The target was the phage gp6-like head-tail connector protein from Bacillota.

Target sequence: MDELLKKLKDRLHILHNDEDEQLKQLLSSSIFSLKNQCGYFDETTNLLAQELIFERVRYAYNDSLEYFDKNFRTQIINLALSVGEIE

Starting antibody Fv, numbered sequentially along each chain: VH: EVQLVQSGAEVKKPGESLKISCKGSGYDFTTSFIGWVRQMPGKGLEWMGMIFPDSGATRYSPSFQGQVTISADKSITTAYLQWSSLKASDTAMYYCARLGFRRGRYGLDPWGQGTLVTVSS VL: DIVMTQTPLSSPVTLGQPASISCRSSQSLVGFFGITYLSWLQQRPGQPPRLLIYKASNRYSGVPDRFSGSGAGTDFTLKISRVEAEDVGVYYCMQIVDDIATFGGGTKVEIK

Structure prediction before any mutation:
Amino acid sequence: MDELLKKLKDRLHILHNDEDEQLKQLLSSSIFSLKNQCGYFDETTNLLAQELIFERVRYAYNDSLEYFDKNFRTQIINLALSVGEIE
Amino acid sequence: EVQLVQSGAEVKKPGESLKISCKGSGYDFTTSFIGWVRQMPGKGLEWMGMIFPDSGATRYSPSFQGQVTISADKSITTAYLQWSSLKASDTAMYYCARLGFRRGRYGLDPWGQGTLVTVSS
Amino acid sequence: DIVMTQTPLSSPVTLGQPASISCRSSQSLVGFFGITYLSWLQQRPGQPPRLLIYKASNRYSGVPDRFSGSGAGTDFTLKISRVEAEDVGVYYCMQIVDDIATFGGGTKVEIK
Repeated sequence: MDELLKKLKDRLHILHNDEDEQLKQLLSSSIFSLKNQCGYFDETTNLLAQELIFERVRYAYNDSLEYFDKNFRTQIINLALSVGEIE
Repeated sequence: EVQLVQSGAEVKKPGESLKISCKGSGYDFTTSFIGWVRQMPGKGLEWMGMIFPDSGATRYSPSFQGQVTISADKSITTAYLQWSSLKASDTAMYYCARLGFRRGRYGLDPWGQGTLVTVSS
Repeated sequence: DIVMTQTPLSSPVTLGQPASISCRSSQSLVGFFGITYLSWLQQRPGQPPRLLIYKASNRYSGVPDRFSGSGAGTDFTLKISRVEAEDVGVYYCMQIVDDIATFGGGTKVEIK
């Protein structure tokens, strides 16, 4: 979690620690939702999953989560294919 | 054999705390969800929420959010359902069930045997 | 929440005759990948529920072929071609399109 939080903050250009608990909750929520949708992956090693996790957090952080699935449809399908959830 | 074995029946009074358990075996506990289902006497099934035991992340049904706590200890392959202050209306059978990933994900299997919780003054 | 409505509430059936149970959802159960996330469960008296059908129409391992599921979108049916004594119990439809499941109210099948 802490390693993912550092990567997320770098991606979002966040230099302070004031929202760390909120960002951790968004990370946890996004990991849960993507695993529920796409199947099992190790978020510490799967770079495609990390990309999607961080983008989902960005959308949630900016109150735009309702657009995430549509805008990332191809990448979500590719993750699910790569981990064997769909064929 | 994949199994979920739940803790035994409980008889409690209103206001008491309670933590019931669901122990998984025969599969990798960290690669599946565990869901909790309530069945009040003579009533249907109600989804309470689920947990991903590897991370401890949870999702609660809205009517159960803030009413119970779902947790897990992956080192002993066990999920928990707990109340800080029981009410008489919490009298019910409580089931855990596995929600897997892969090709078999789309249903709950297996189910635990259930834990009967009776709360009476 | 997605509301699941089952009919009938009770289905008394003569042994060896068919039974049919309907389940309707308040919205489509077709998920992101085009998969329909509808399951049927059986709960025999005094037992935990067990999985019968997943993805609307697939029989789970060990389920007799007299059980069949059909339907799409928002309307689903469980059929028992010839009811046997061991089929007595309550049947539930269930969805988990997203991360919060909901159940139908249940249909009691009994021998008359």

Every structure and binding outcome here was predicted by computation, and none was measured.

Step 1 combined VH F101->R, VH Y106->N and VL F33->L. VH F101 had rested against target K35, G39 and Y40, VH Y106 had hydrogen-bonded to target E85, and VL F33 had nestled among target Q37, C38, I76, I77, A80 and I86. Predicted affinity was lower than for the starting design, which remained the incumbent. No reliable complex emerged, and the loss could not be assigned to any one mutation.

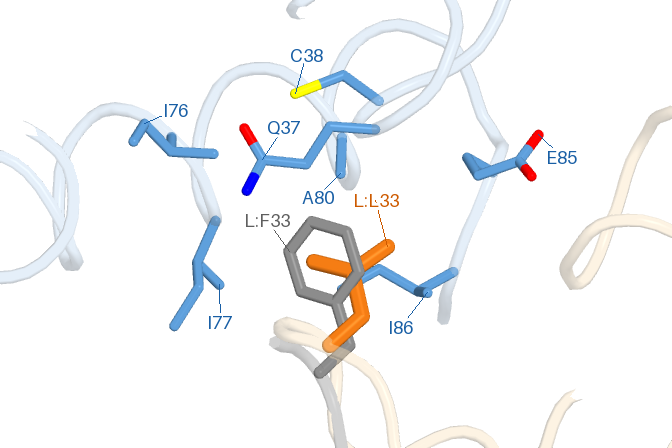
VL F33->L near target Q37, I76, I77, A80 and I86, with the old side chain gray, the new one orange and target residues blue. The close-ups each come from a single predicted structure, whose polar contacts are dashed; the text counts only contacts that most of the models share.

Step 2 tried VH F33->Y, VL F32->I and VL D99->P. VH F33 had contacted target F32, K35 and N36, while VL D99 had grazed target F32, S33 and N36. VL F32 had lain against target Q37, D69, R73 and I76, its backbone hydrogen-bonded to R73. The variant scored below the incumbent. Its placement was uncertain, leaving altered packing and proline's backbone constraint as possible causes.

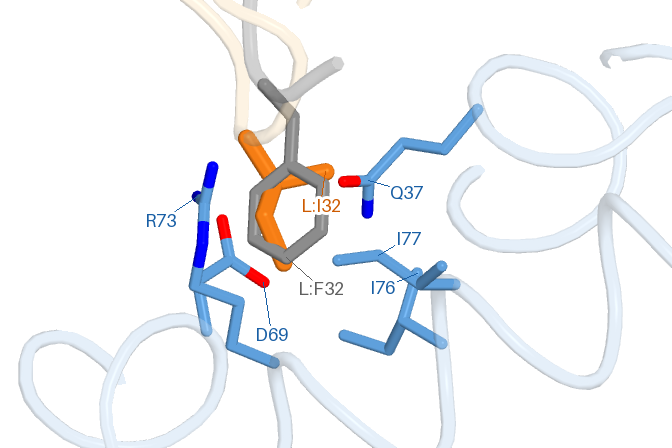
VL F32->I beside target Q37, D69, R73 and I76.

Step 3 made VL F32->L alone, replacing the ring that met target Q37, D69, R73 and I76. Predicted affinity decreased. No dependable binding geometry was found, suggesting that this design drew support from the ring's broad surface.

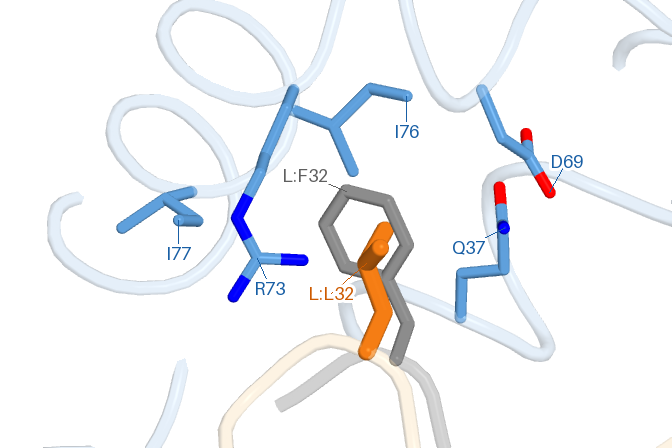
VL F32->L with target Q37, D69, R73 and I76.

Step 4 joined VL F32->L to VH R105->L and VH Y106->P, where the old VH residues had hydrogen-bonded to target N36 and E85, respectively. This was a far poorer predicted binder. It could not be placed reliably, and losing polar partners while constraining CDR-H3 may have compounded the loss of the ring.

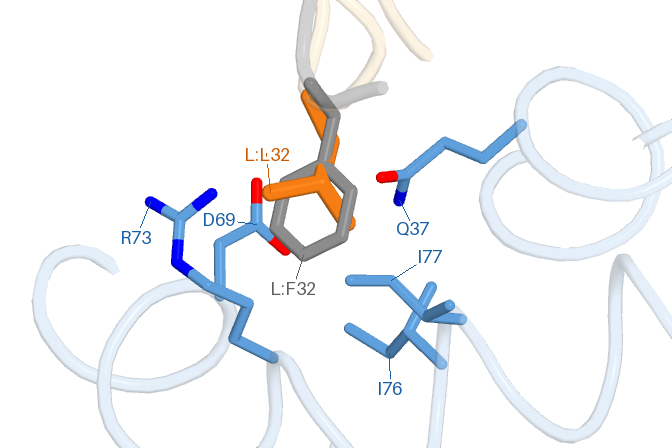
VL F32->L facing target Q37, R73, I76 and I77.

Step 5 introduced VH T58->I, VL I35->A and VL D99->F. The old residues had only brushed the target: VH T58 at F32, VL I35 at I86, and VL D99 at F32, S33 and N36. Predicted affinity decreased sharply. The modelled complex was unreliable, and such faint original contacts did not explain the drop.

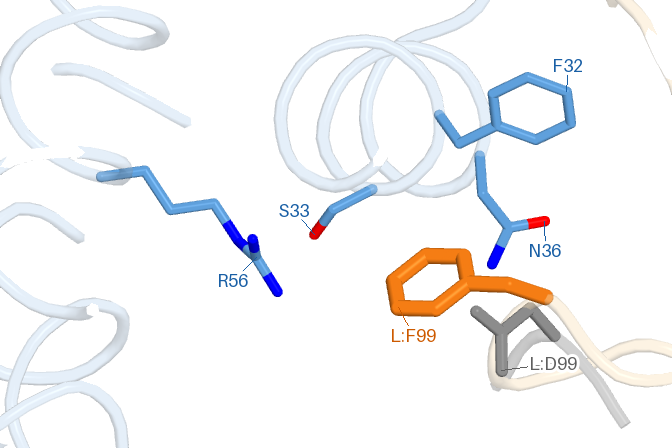
VL D99->F near target F32, S33, N36 and R56.

Step 6 made VH M50->L, VH F52->V and VL F33->Y. Both VH residues had pressed against target F32, with VH F52 also reaching K35 and Y40, while VL F33 had covered the patch around target I77. The variant scored far below the incumbent. No clear docking emerged. Shorter VH side chains may have left gaps, or the tyrosine hydroxyl may have been costly to bury.

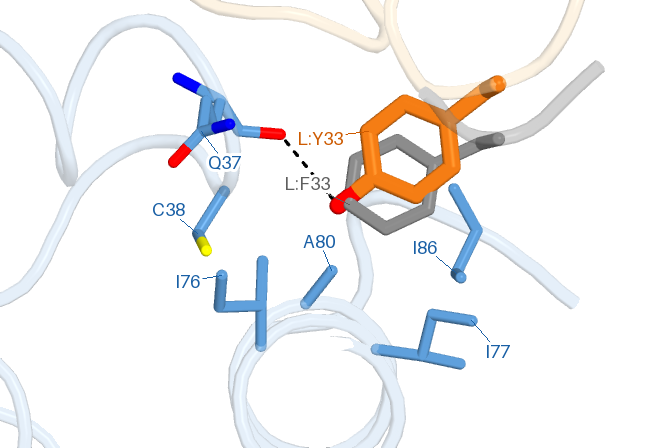
VL F33->Y among target I76, I77, A80 and I86.

Step 7 tested VH S55->N, at a CDR-H2 position with no persistent target contact. Predicted affinity was much higher, and the variant became the incumbent. The asparagine lay against target S28 and hydrogen-bonded to its backbone, probably because the amide reached farther than serine's hydroxyl. VH A57 also met target S28, and VH R59 came near the like-charged target R56. VH F52 lost target Y40, and VL F32 lost its backbone bond to target R73.

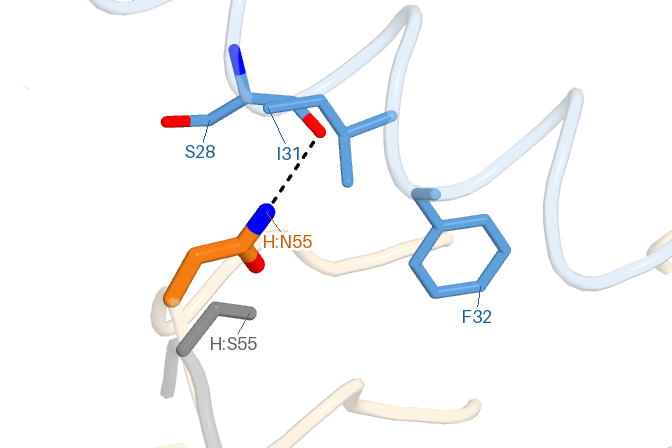
VH S55->N beside target S28, I31 and F32.

Step 8 combined VH F33->I, VH T58->H and VH R59->N. VH F33 had touched target F32, K35 and N36, and VH T58 had skimmed target F32. VH R59 had leaned on that same ring and hydrogen-bonded to target S29 and S33. The result was a much poorer predicted binder. Its geometry was unresolved, though disrupted packing and bonding around target F32 seemed a plausible cause.

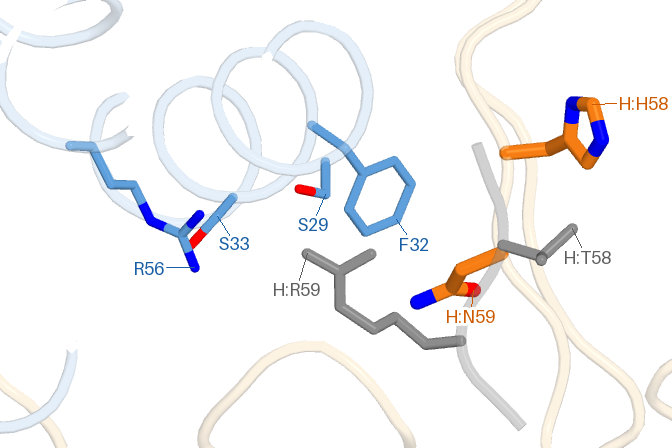
VH R59->N and VH T58->H with target S29, F32, S33 and R56.

Step 9 made VH A57->D, where the alanine had sat against target S28 and F32. Predicted affinity decreased greatly. No trustworthy complex was obtained, and a larger, charged group probably fitted badly beside the aromatic ring.

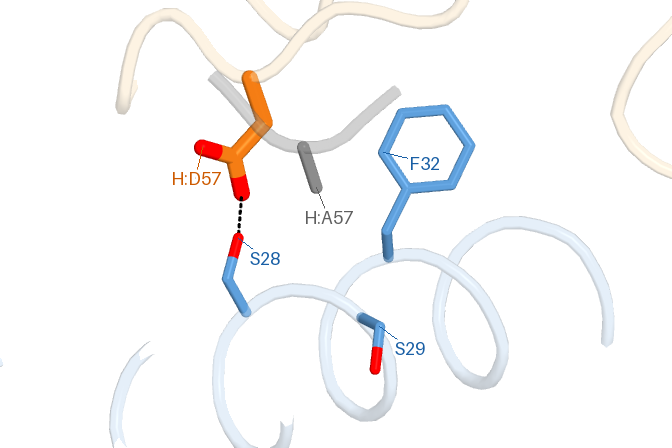
VH A57->D next to target S28, S29 and F32.

Step 10 introduced VH T30->L, VH T31->L and VH F101->L. VH T30 had lacked a stable partner, VH T31 had touched target Y40, and VH F101 had spanned target K35, G39 and Y40. The variant scored well below the incumbent. VH L31 and VH L101 still met target Y40, and VH R102 gained a bond to the backbone of target Q37. However, VH L101 and VH F33 lost target K35, and VH N55 lost target S28, which probably outweighed that gain.

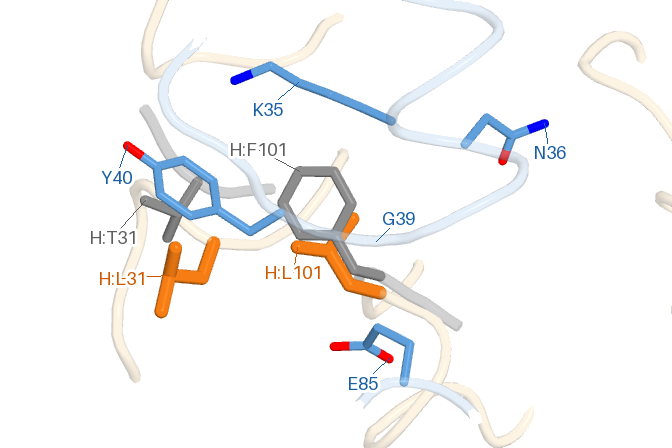
VH F101->L and VH T31->L near target K35, G39 and Y40.

Step 11 made VH R59->S alone, removing the arginine that engaged target S29, F32 and S33 near R56. Predicted affinity was far lower. Serine made no lasting contact, and VH N55 traded its bond to target S28 for one to E43. The arginine's reach and hydrogen bonds were apparently worth more than relief from charge repulsion.

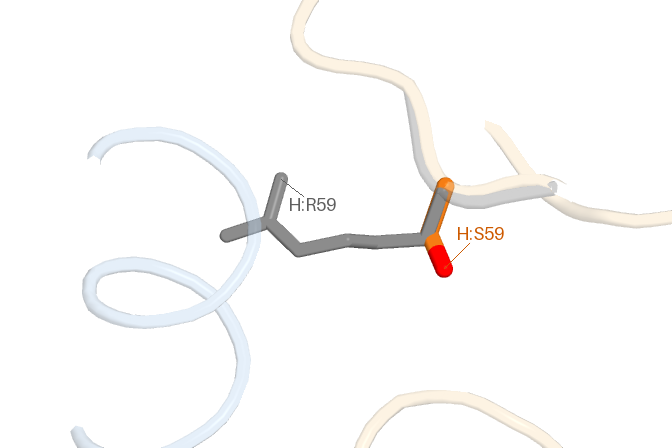
VH R59->S, with the old binder overlaid on the new pose and no target residue close enough to draw.

Step 12 tried VH N55->D, VH R59->K and VL D99->L. VH N55 had bonded to target S28 and VH R59 to target S29 and S33, while VL D99 had lain at the interface's edge. This design scored far below the incumbent. It could not be docked with confidence. Lysine kept the charge but may not have reproduced arginine's branched hydrogen bonding, although its effect was not isolated.

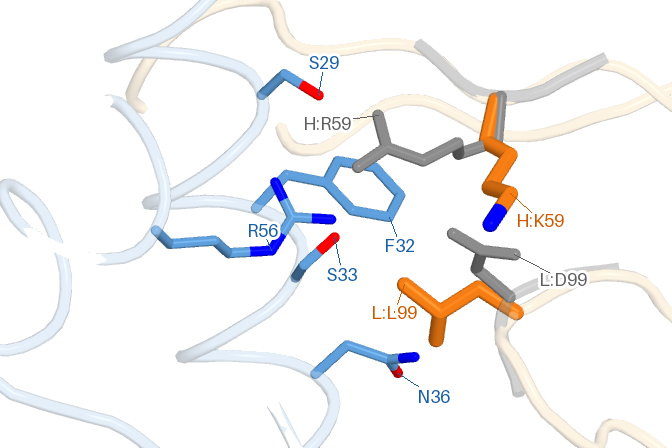
VH R59->K and VL D99->L, overlaid on the earlier pose, with target S29, F32, S33 and N36.

Step 13 isolated VH N55->D, exchanging the amide at target S28 for a carboxylate. Predicted affinity decreased steeply. The aspartate lost S28 and sat near the like-charged target E43, while other contacts reverted to their starting pattern. Aspartate's inability to donate a side-chain hydrogen bond, together with repulsion, was the likely reason.

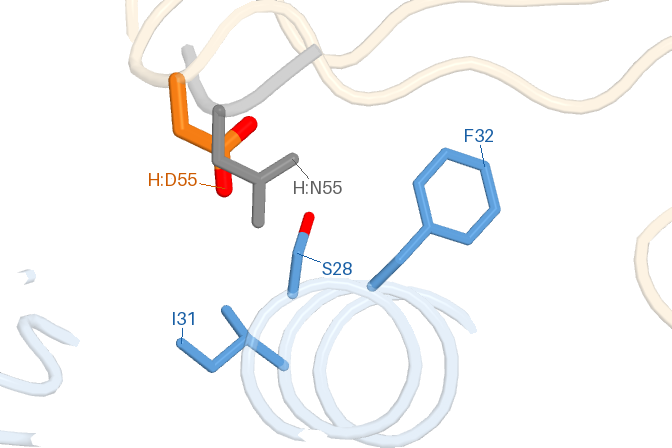
VH N55->D beside target S28, I31 and F32.

Step 14 combined VH F101->M, VL G31->N and VL F33->L. VH F101 had covered target K35, G39 and Y40, VL G31 had made no consistent contact, and VL F33 had occupied the patch around target I77. Predicted affinity increased, making this the incumbent. Methionine preserved the ring's contacts, VL N31 stayed unengaged, and VL L33 kept target I77, A80 and I86 while giving up Q37, C38 and I76. VL D99 now met target F32 and hydrogen-bonded to target N36. The slimmer side chains may have let it settle closer, but no single mutation could be credited.

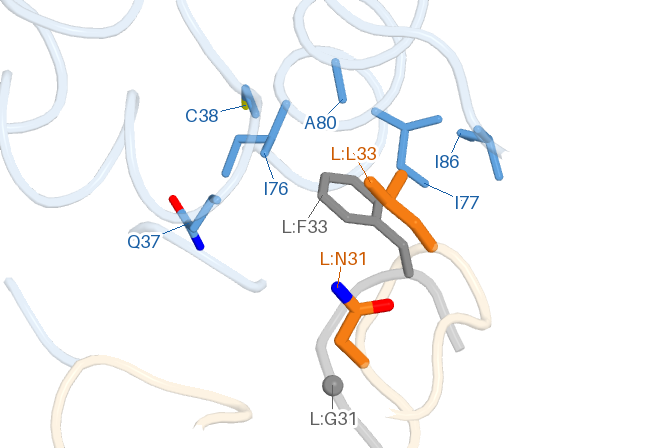
VL F33->L and VL G31->N with target Q37, I77, A80 and I86.

Step 15 tested VH R105->S, where the arginine had hydrogen-bonded to target N36. The variant was a poorer predicted binder. Serine found no steady partner, presumably being too short to keep that bond.

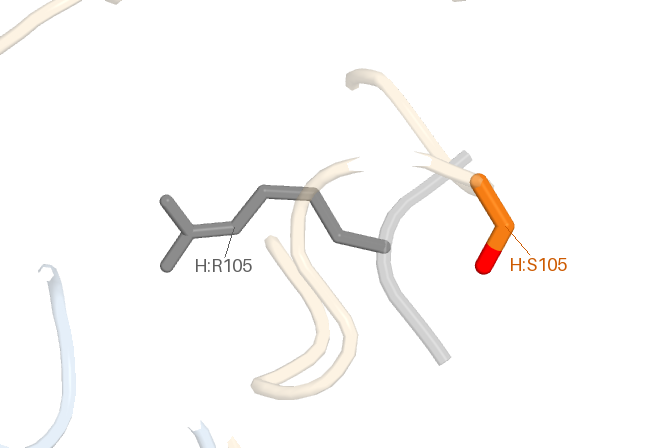
VH R105->S, with the old binder superposed on the new pose and no target residue within drawing range.

Step 16 made VH F33->Y, VH R59->T and VL D98->E. VH F33 had contacted target F32, K35 and N36, VH R59 had held target S29, F32 and S33, and VL D98 had grazed target N36. Predicted affinity was much lower. The binder shifted, leaving VH Y33 with only target F32 and VH T59 with only target S28, and VH N55 lost its backbone partner. A new salt bridge from VL E98 to target R56 apparently could not compensate.

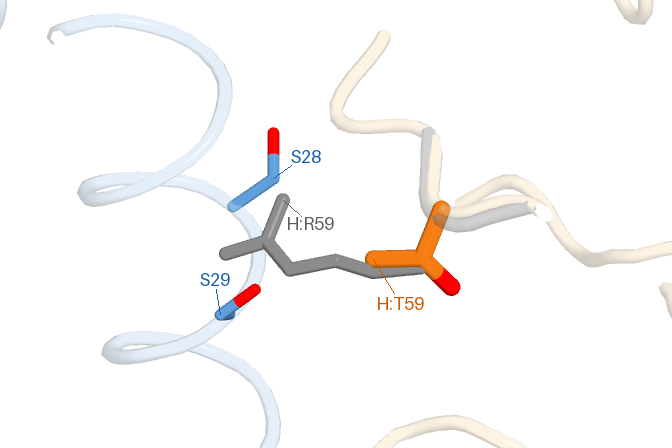
VH R59->T near target S28 and S29, with the old binder overlaid on the new pose.

Step 17 made VL F32->L, where the ring by then touched target Q37, I76 and I77. Predicted affinity was essentially unchanged, and the incumbent stayed. Leucine kept target I76 and I77 and exchanged Q37 for R73. VH R103 gained a bond to the backbone of target G84, and VL D99 reached target S33. The contrast with step 3 suggested that the ring's value depended on the surrounding design.

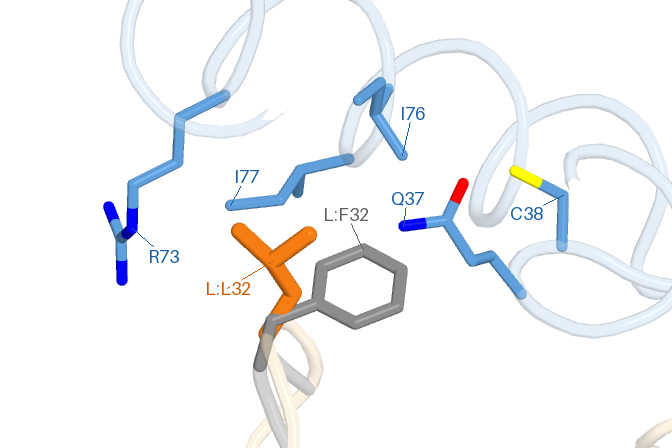
VL F32->L among target Q37, R73, I76 and I77.

The best design came from step 14 and carried VH S55->N, VH F101->M, VL G31->N and VL F33->L. Its interface was confidently modelled, and its predicted affinity was far higher than at the start.

Final sequence: VH: EVQLVQSGAEVKKPGESLKISCKGSGYDFTTSFIGWVRQMPGKGLEWMGMIFPDNGATRYSPSFQGQVTISADKSITTAYLQWSSLKASDTAMYYCARLGMRRGRYGLDPWGQGTLVTVSS VL: DIVMTQTPLSSPVTLGQPASISCRSSQSLVNFLGITYLSWLQQRPGQPPRLLIYKASNRYSGVPDRFSGSGAGTDFTLKISRVEAEDVGVYYCMQIVDDIATFGGGTKVEIK

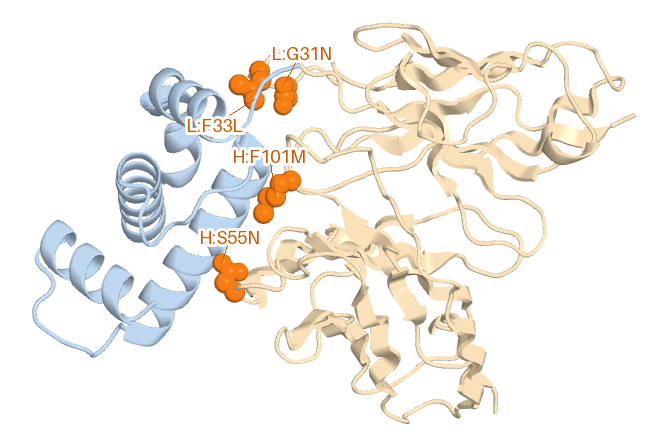
The final complex, with the target pale blue, the binder pale orange and the mutated side chains as orange spheres.

Overall, the predictions favored surrounding target F32 with nonpolar side chains (VH F33, M50, F52 and a small A57) and hydrogen-bonding along the same helix. Single mutations supported a neutral amide at VH 55 for target S28, arginine at VH 59 for target S29 and S33, and arginine at VH 105 for target N36. Hydrophobic residues suited VH 101, against target K35 and Y40, and VL 32 and 33, around target I77, though these did not always need to be aromatic. The clearest things to avoid were aspartate at VH 55 or 57 and cutting either arginine back to serine.